The target was a putative Lrp-like transcriptional regulator from Snodgrassella.

Target sequence: MIERFTVAEHYPSEQFITIYMDNSRFAEFEQLVSSFAAVQAIYKITGDGCYFIHASFAVQELEQFLQQITLYARYKVNHSLRKVL

Starting antibody Fv, with VH and VL each numbered sequentially: VH: EVKLVESGGDLVKPGGSLKLSCAASGFTFSSYDMSWVRQTPDKRLEWVATILSGKGFTYYPDSVKGRFTISRDNAKNTLYLQMSSLKSEDTAMYYCARIDLSLLFVMDYWGQGTTVTVSS VL: DIELTQSPSSLTVTAGEKVTMSCKSSQSLYARNHDVNLLTWYQQKPGQPPKLLIYWASKRASGVPDRFTGSGSGRDFTLTISSVQAEDLAVYYCQNTYSDPETFGAGTKLELK

Predicted structure:
Amino acid sequence: MIERFTVAEHYPSEQFITIYMDNSRFAEFEQLVSSFAAVQAIYKITGDGCYFIHASFAVQELEQFLQQITLYARYKVNHSLRKVL
Amino acid sequence: EVKLVESGGDLVKPGGSLKLSCAASGFTFSSYDMSWVRQTPDKRLEWVATILSGKGFTYYPDSVKGRFTISRDNAKNTLYLQMSSLKSEDTAMYYCARIDLSLLFVMDYWGQGTTVTVSS
Amino acid sequence: DIELTQSPSSLTVTAGEKVTMSCKSSQSLYARNHDVNLLTWYQQKPGQPPKLLIYWASKRASGVPDRFTGSGSGRDFTLTISSVQAEDLAVYYCQNTYSDPETFGAGTKLELK
């Protein structure tokens, strides 16, 4: 008798995405990002990067989002491990 | 064959309104971003509006923001420009243009244009 | 906004001559991620709409003859016609596709003697 091991989805994935613009189409980029319901916030930032995005995409949805923003930017994605506060 | 045909240009008085149309054929209209670009009598070119494919988000330069509205009807393969509060500075030939995103925002096909004249 | 300065404003040449015209940008148009310059050239013949000629500063659009060559990078761009023909009578515009608003140069008018 073979038992299957079930891996539960125990960590809802949130993403913190730093954006490095590759052009100056800022209004177009902001509008595009705002069109995704999984995007919770977008900040224009100082220091490292141009924007900081907080989002809760599903895996396939994240891939589609990232494909679209490559017209405008490079990115760095950090995935949440757990919420501390 | 990609084809874009503008219509609706007319003579209007300052403060008036006008709606331009652009009929598209020869490509999958709903998949492309579209723009309006105008050419003033001194032959200068000025971007005036863009509408994205998909959710149809729109962008305008400050010179027309609040006065012009770009829209599309994907079932009719038609792009529109609703103009209001027209000024003499809006006198121009108005072109619609298809945007090729695979070439990074390039306007690869233009229509023949329609003339808008704003004068008292 | 990015300003594009085209020079000269007009040229009068004899058929068969080599022609060079300039487009200078107030800011760099280089897109590092894609390794291209987002500068486009259009040709507008009398009574016709603008037609795509060169994209990414140096790539000819489909159907554009080999005599048209785009070059340059960053802020400084050149369009060259190696041997001008009668059908090349037009105004040539450069366009910034790097930023919103997209902006156009004032054009260079090419006339034949």

Nothing here rests on binding measurements; the structures and outcomes are all computed predictions.

The first mutant changed VH aspartate 33 to threonine and VL alanine 31 to lysine. It was predicted to bind much more weakly than the starting design, which stayed the reference. VH Asp33 in CDR-H1 had made no steady contact, and VL Ala31 in CDR-L1 had only grazed target Asp22. The mutant had no reliable pose, and those sparse contacts did not explain why.

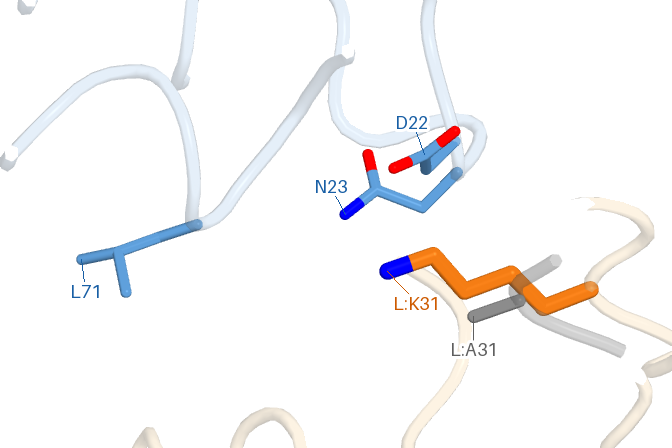
VL alanine 31 to lysine near target Asp22, Asn23 and Leu71, with the old side chain gray, the new one orange and target residues blue. Here and below, any dashes link polar atoms that lie close in one sampled model; a bond that most other predictions lack is treated as absent in the text.

Swapping VH glycine 54 to phenylalanine and VL tyrosine 98 to phenylalanine was predicted to improve binding. In CDR-H2, where the glycine had made no lasting contact, VH Phe54 packed against target Phe36 and Gln68. In CDR-L3, VL Phe98 kept the tyrosine's packing on target Asn23 and Ser24 and its backbone hydrogen bond to Ser24, so the hydroxyl looked dispensable. The added CDR-H2 surface was a plausible source of the gain, though neither swap was tested alone. This mutant became the reference.

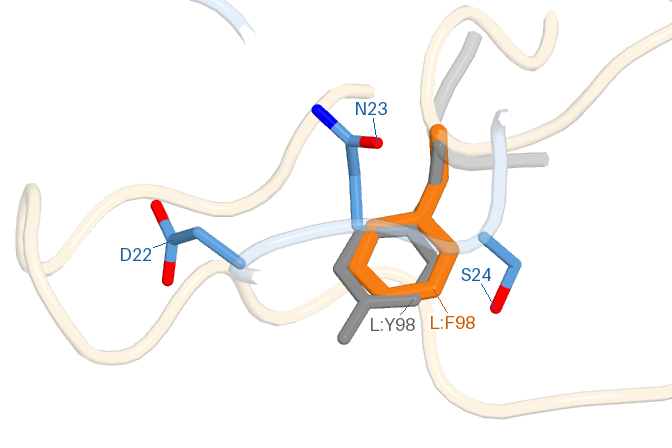
VL tyrosine 98 to phenylalanine beside target Asp22, Asn23 and Ser24.

VH aspartate 33 to threonine, now paired with VL glutamate 102 to tyrosine, was predicted to impair binding severely. VL Glu102 in CDR-L3 had formed a salt bridge with target Arg25, and no dependable pose emerged to show what replaced it. Losing that bridge was one possible cause, but both mutants carrying VH Thr33 had now fared badly.

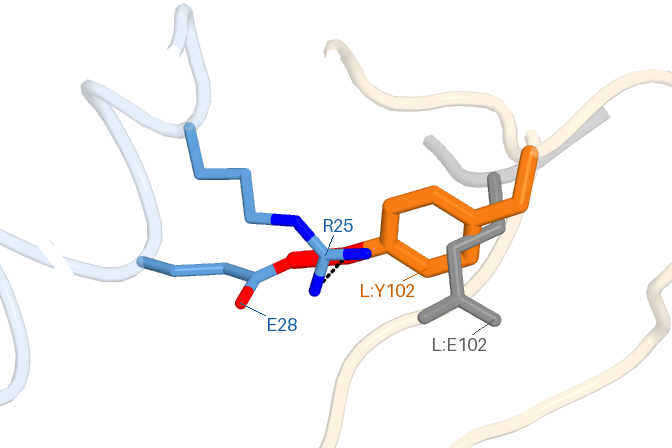
VL glutamate 102 to tyrosine near target Arg25 and Glu28.

The next mutant combined VH lysine 55 to asparagine, VL proline 101 to tyrosine and VL glutamate 102 to tyrosine. It was predicted to bind more tightly and became the reference. VH Lys55 had no steady contact by this stage, whereas Asn55 hydrogen bonded to target Gln31, a natural pairing of amides. VL Tyr102 packed against target Arg25 and hydrogen bonded to it, while VL Tyr101, like the proline, stayed uninvolved. The salt bridge was evidently replaceable, which cast further suspicion on VH Thr33 in the previous mutant.

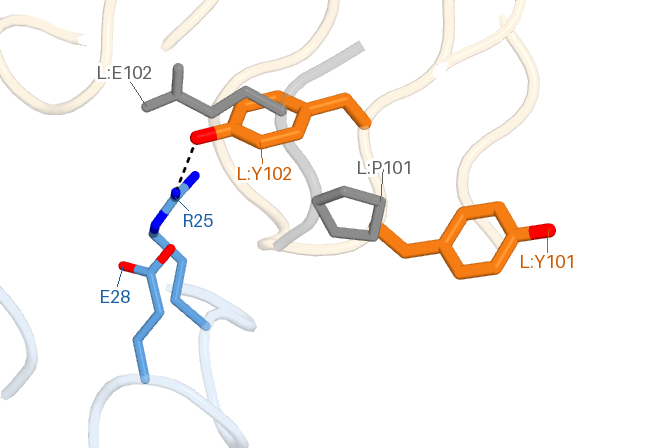
VL glutamate 102 to tyrosine and proline 101 to tyrosine, with target Arg25 and Glu28.

With VL phenylalanine 98 to glutamate and VL serine 99 to tyrosine, predicted binding was far weaker. VL Phe98 had lain along the target loop from Asp22 to Ser24, and VL Ser99 had made a backbone hydrogen bond to target Arg25. No trustworthy pose remained. A carboxylate near target Asp22 might have been repelled, or the bulky tyrosine might have disturbed the backbone pairing.

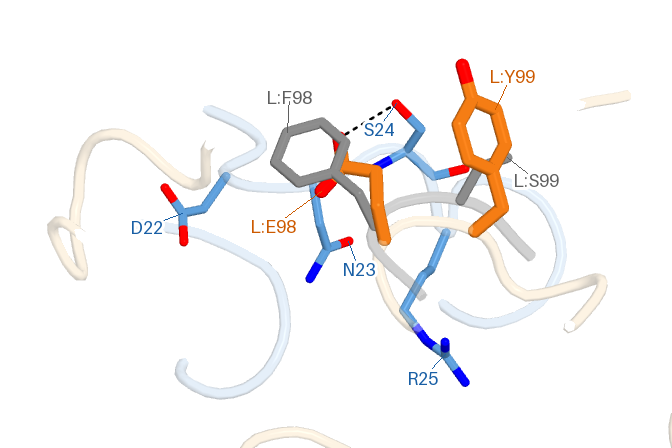
VL phenylalanine 98 to glutamate and serine 99 to tyrosine along target Asp22 to Arg25.

Changing VH phenylalanine 105 to isoleucine and VL phenylalanine 98 to leucine was predicted to weaken binding greatly. VH Phe105 in CDR-H3 had packed against target Arg25 and Tyr72, and VL Phe98 against the neighbouring target loop. The mutant could not be placed with confidence. Both replacements were hydrophobic, suggesting that a flat ring mattered in at least one position.

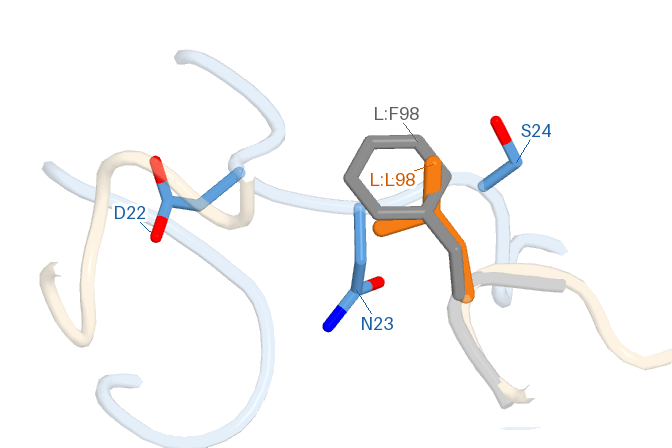
VL phenylalanine 98 to leucine, overlaid on the reference pose near target Asp22, Asn23 and Ser24.

VL serine 99 to arginine together with VL tyrosine 102 to lysine gave a mutant predicted to bind far more weakly. Both original residues had hydrogen bonded to target Arg25, the serine through the backbone. Placing positive charges beside that arginine probably caused repulsion, although there was no convincing pose to check.

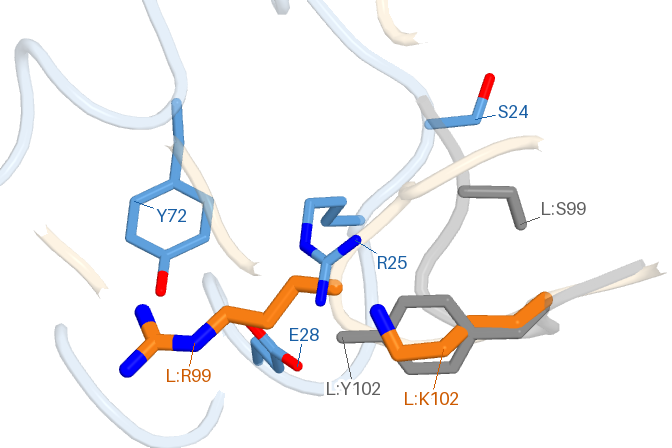
VL serine 99 to arginine and tyrosine 102 to lysine, overlaid on the reference pose near target Ser24, Arg25, Glu28 and Tyr72.

A large drop in predicted binding followed VH phenylalanine 105 to glutamine with VL serine 99 to alanine, and the pose was again uncertain. Alanine could in principle have kept the backbone bond to target Arg25. Losing the ring against target Arg25 and Tyr72 therefore seemed the likelier cause, but a role for the serine hydroxyl could not be excluded.

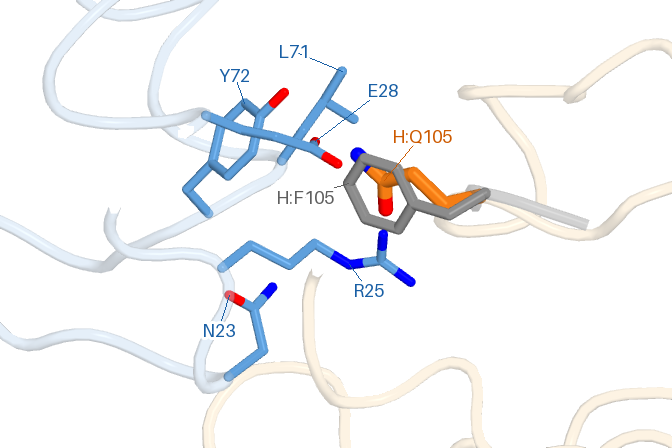
VH phenylalanine 105 to glutamine among target Asn23, Arg25, Glu28, Leu71 and Tyr72.

VH aspartate 33 to tryptophan plus VH asparagine 55 to serine was predicted to impair binding. VH Trp33 packed against target Glu28 and removed a nearby like charge, which looked helpful on paper. However, the shorter VH Ser55 hardly reached target Gln31, VH Leu52 lost its packing on target Glu28, and VH Phe54 lost contact with target Leu32. Those losses may have outweighed the new contact.

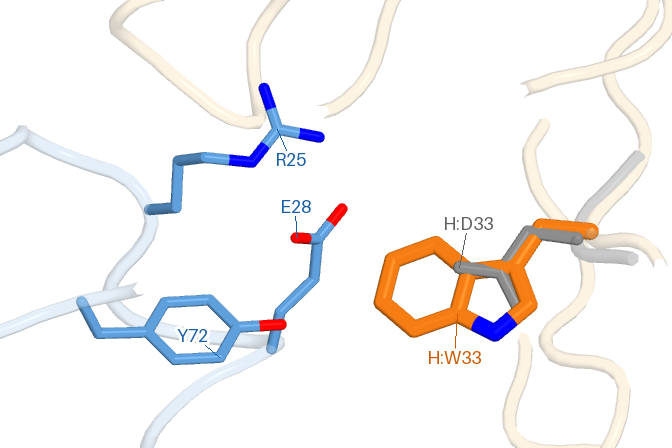
VH aspartate 33 to tryptophan near target Arg25, Glu28 and Tyr72.

Another mutant carried VH phenylalanine 105 to histidine, VL tyrosine 30 to leucine and VL tyrosine 102 to alanine. Its predicted binding was much weaker. VH His105 still packed against target Arg25 and Tyr72 and added hydrogen bonds to Glu28 and Tyr72, while VL position 30 only brushed target Asp22 either way. The clearest loss was at VL Ala102, which no longer engaged target Arg25, though the smaller, more polar histidine ring may also have cost something.

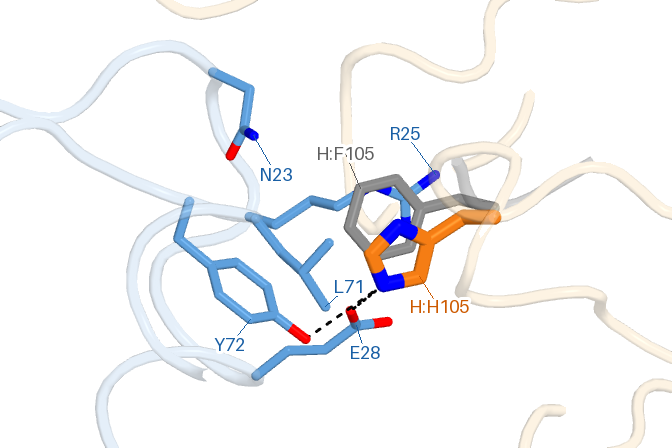
VH phenylalanine 105 to histidine among target Asn23, Arg25, Glu28, Leu71 and Tyr72.

Taking VH asparagine 55 to alanine and VH phenylalanine 57 to methionine was predicted to make binding weaker. VH Met57 kept the packing on target Gln31 and also reached Leu32. VH Ala55 could not hydrogen bond to target Gln31, however, and VH Leu52 came away from target Glu28. As with serine at VH position 55, losing the amide was a plausible contributor.

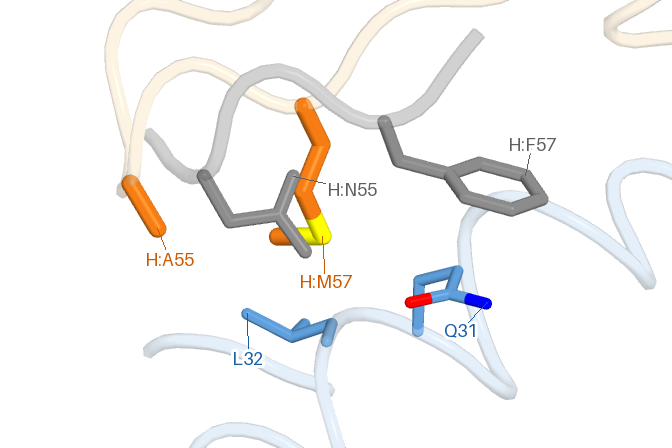
VH phenylalanine 57 to methionine and asparagine 55 to alanine beside target Gln31 and Leu32.

VH phenylalanine 57 to tyrosine and VH phenylalanine 105 to tryptophan were together predicted to improve binding. VH Tyr57 packed against target Gln31 as before, and VH Leu52 now did too. VH Trp105 retained target Arg25 and Tyr72, extended to Leu71 and hydrogen bonded to Glu28. An indole offers both a broad face and an NH donor, which seemed well suited to this mixed patch, although its share of the gain was not isolated. Both swaps entered the reference.

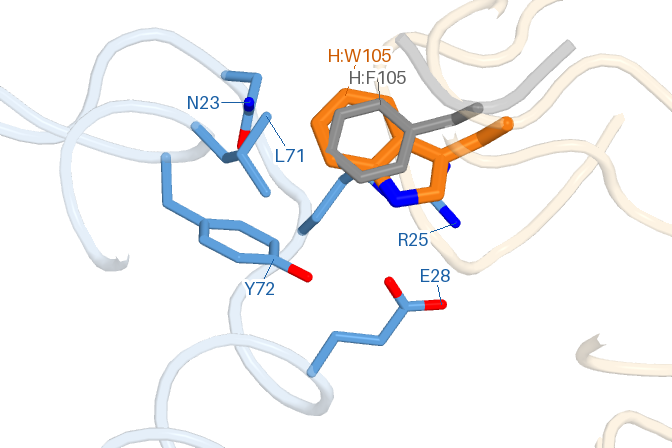
VH phenylalanine 105 to tryptophan among target Asn23, Arg25, Glu28, Leu71 and Tyr72.

The combination of VH tyrosine 59 to valine, VL alanine 31 to serine and VL threonine 97 to arginine was predicted to bind much more weakly. VH Val59 gave up the tyrosine's packing and hydrogen bond with target Glu28. VL Arg97 kept the backbone bond to target Arg25 but brought a like charge close to it. Either could have hurt, and a new hydrogen bond from VL Ser31 to target Asp22 evidently did not compensate.

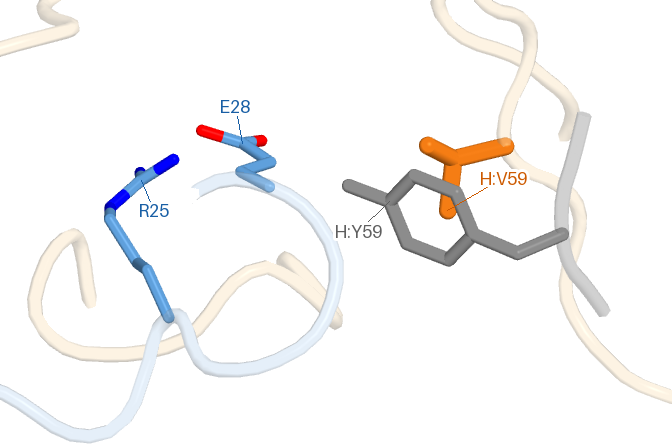
VH tyrosine 59 to valine near target Arg25 and Glu28.

Swapping VH leucine 52 to alanine, VH phenylalanine 54 to tyrosine and VL phenylalanine 98 to glutamine was predicted to impair binding sharply. VH Ala52 lost the packing on target Glu28 and Gln31, and VH Tyr54 traded target Gln31 for Gln68 while keeping Leu32. The hydrogen bonds from VH Asn55 and Tyr59 disappeared too, suggesting that CDR-H2 had loosened as a whole. VL Gln98 still hydrogen bonded to the backbone of target Ser24 but covered less of that loop.

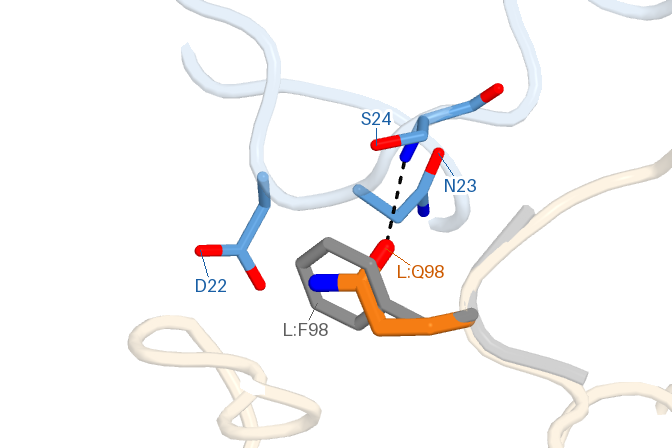
VL phenylalanine 98 to glutamine beside target Asp22, Asn23 and Ser24.

Weaker binding was predicted for VH leucine 101 to tyrosine with VL tyrosine 30 to tryptophan. VH Tyr101 in CDR-H3 packed against target Leu71 just as the leucine had, and VL Trp30 remained marginal to target Asp22. Neither larger ring found a new partner, and VH Leu52 lost target Gln31, but the contacts offered no clear explanation.

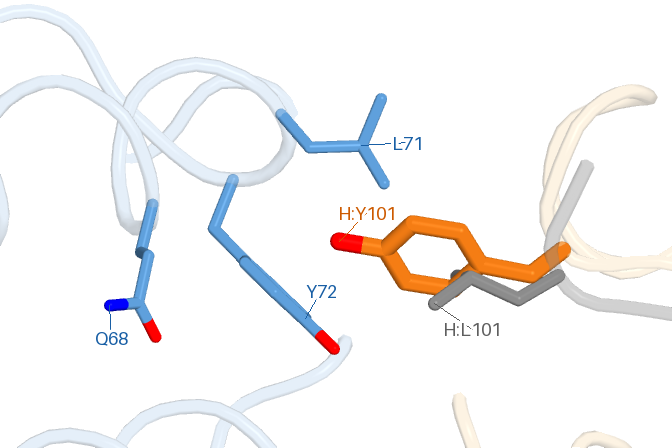
VH leucine 101 to tyrosine near target Gln68, Leu71 and Tyr72.

VL arginine 32 to leucine and VL serine 99 to arginine produced a mutant predicted to bind far more weakly, with no credible pose. VL Arg32 in CDR-L1 had packed against target Arg74 and made a backbone hydrogen bond to Asp22. Leucine may have disturbed that arrangement, or VL Arg99 may have been repelled by target Arg25, as suspected earlier.

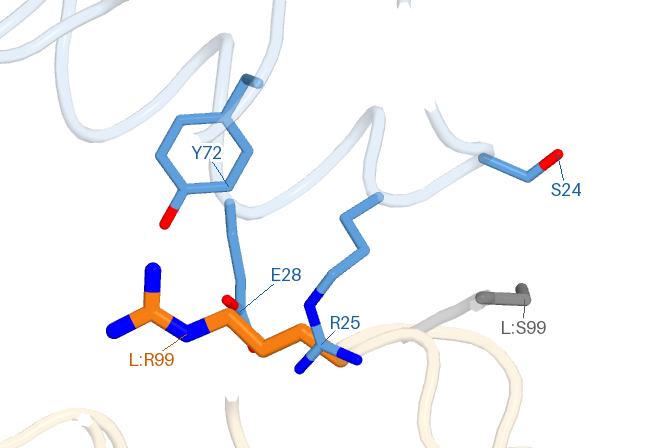
VL serine 99 to arginine, overlaid on the reference pose near target Ser24, Arg25, Glu28 and Tyr72.

Changing VH phenylalanine 54 to valine and VH asparagine 55 to threonine was predicted to impair binding. VH Val54 lost the ring's packing on target Gln31 and Leu32, while VH Thr55 merely skimmed target Gln31 and Ser35 without the hydrogen bond. Both side chains were probably too short to engage this helix.

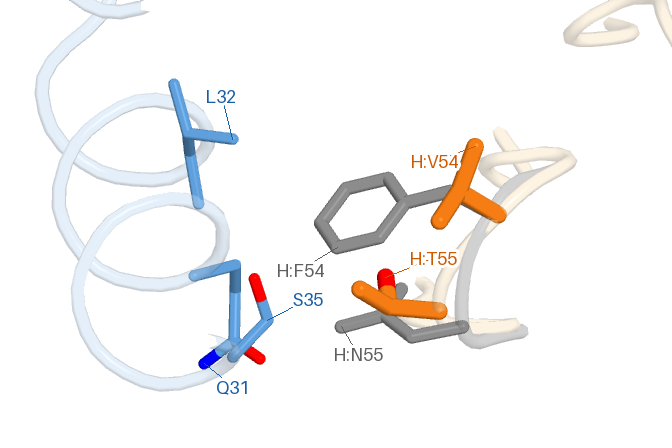
VH phenylalanine 54 to valine and asparagine 55 to threonine beside target Gln31, Leu32 and Ser35.

With VH leucine 52 to tyrosine and VL aspartate 100 to lysine, the Fv was predicted to bind much more weakly. VL Asp100 had packed against target Arg25 and Glu28 and hydrogen bonded to the backbone of Ala27 and Glu28. A carboxylate suits the exposed NH groups at a helix start, and lysine could not have filled that role, despite complementing the glutamate's charge. VH Tyr52 may also have crowded target Glu28 and Gln31. Without a reliable pose, both ideas remained tentative.

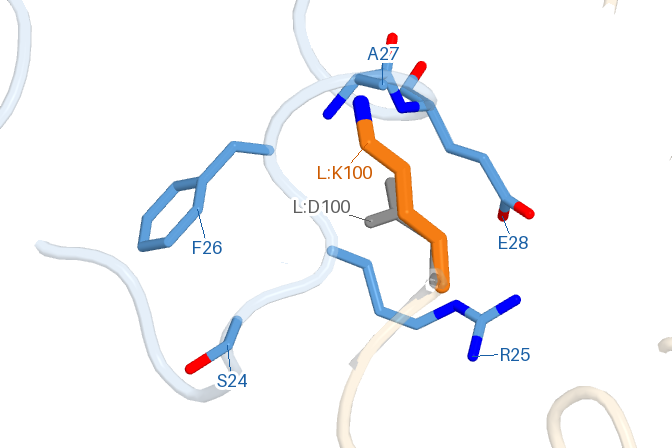
VL aspartate 100 to lysine, overlaid on the reference pose near target Ser24 to Glu28.

The best design overall was the reference carrying VH Phe54, Asn55, Tyr57 and Trp105 with VL Phe98, Tyr101 and Tyr102. It was predicted to bind much more tightly than the starting design, with moderate confidence in the modelled interface.

Final sequence: VH: EVKLVESGGDLVKPGGSLKLSCAASGFTFSSYDMSWVRQTPDKRLEWVATILSFNGYTYYPDSVKGRFTISRDNAKNTLYLQMSSLKSEDTAMYYCARIDLSLLWVMDYWGQGTTVTVSS VL: DIELTQSPSSLTVTAGEKVTMSCKSSQSLYARNHDVNLLTWYQQKPGQPPKLLIYWASKRASGVPDRFTGSGSGRDFTLTISSVQAEDLAVYYCQNTFSDYYTFGAGTKLELK

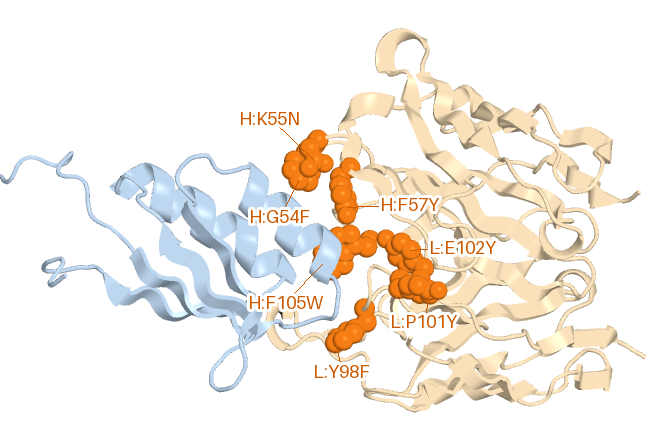
The final complex, with the target pale blue, the Fv pale orange and side chains that differ from the start as orange spheres.

For this target, the predictions favored surrounding its Arg25 with aromatic side chains, namely tryptophan at VH 105 and tyrosine at VL 102. They favored an aromatic ring at VL 98 along the target's Asp22 to Ser24 loop, serine at VL 99 and aspartate at VL 100 against the helix start, with CDR-L1 holding target Asp22. Along the target helix bearing Glu28, Gln31 and Leu32, the preferred VH set was leucine at 52, rings at 54 and 57, an amide at 55 and a hydrogen-bonding tyrosine at 59. VH Leu101 sufficed against target Leu71.

The predictions argued against positive charges near target Arg25, non-aromatic residues at VH 105 or VL 98, and shortening the CDR-H2 side chains that reached the helix. Replacing VH Asp33 or VL Asp100 never gave a better mutant, even though both sat near target Glu28. Since every swap came with at least one other, these preferences were inferred from combinations.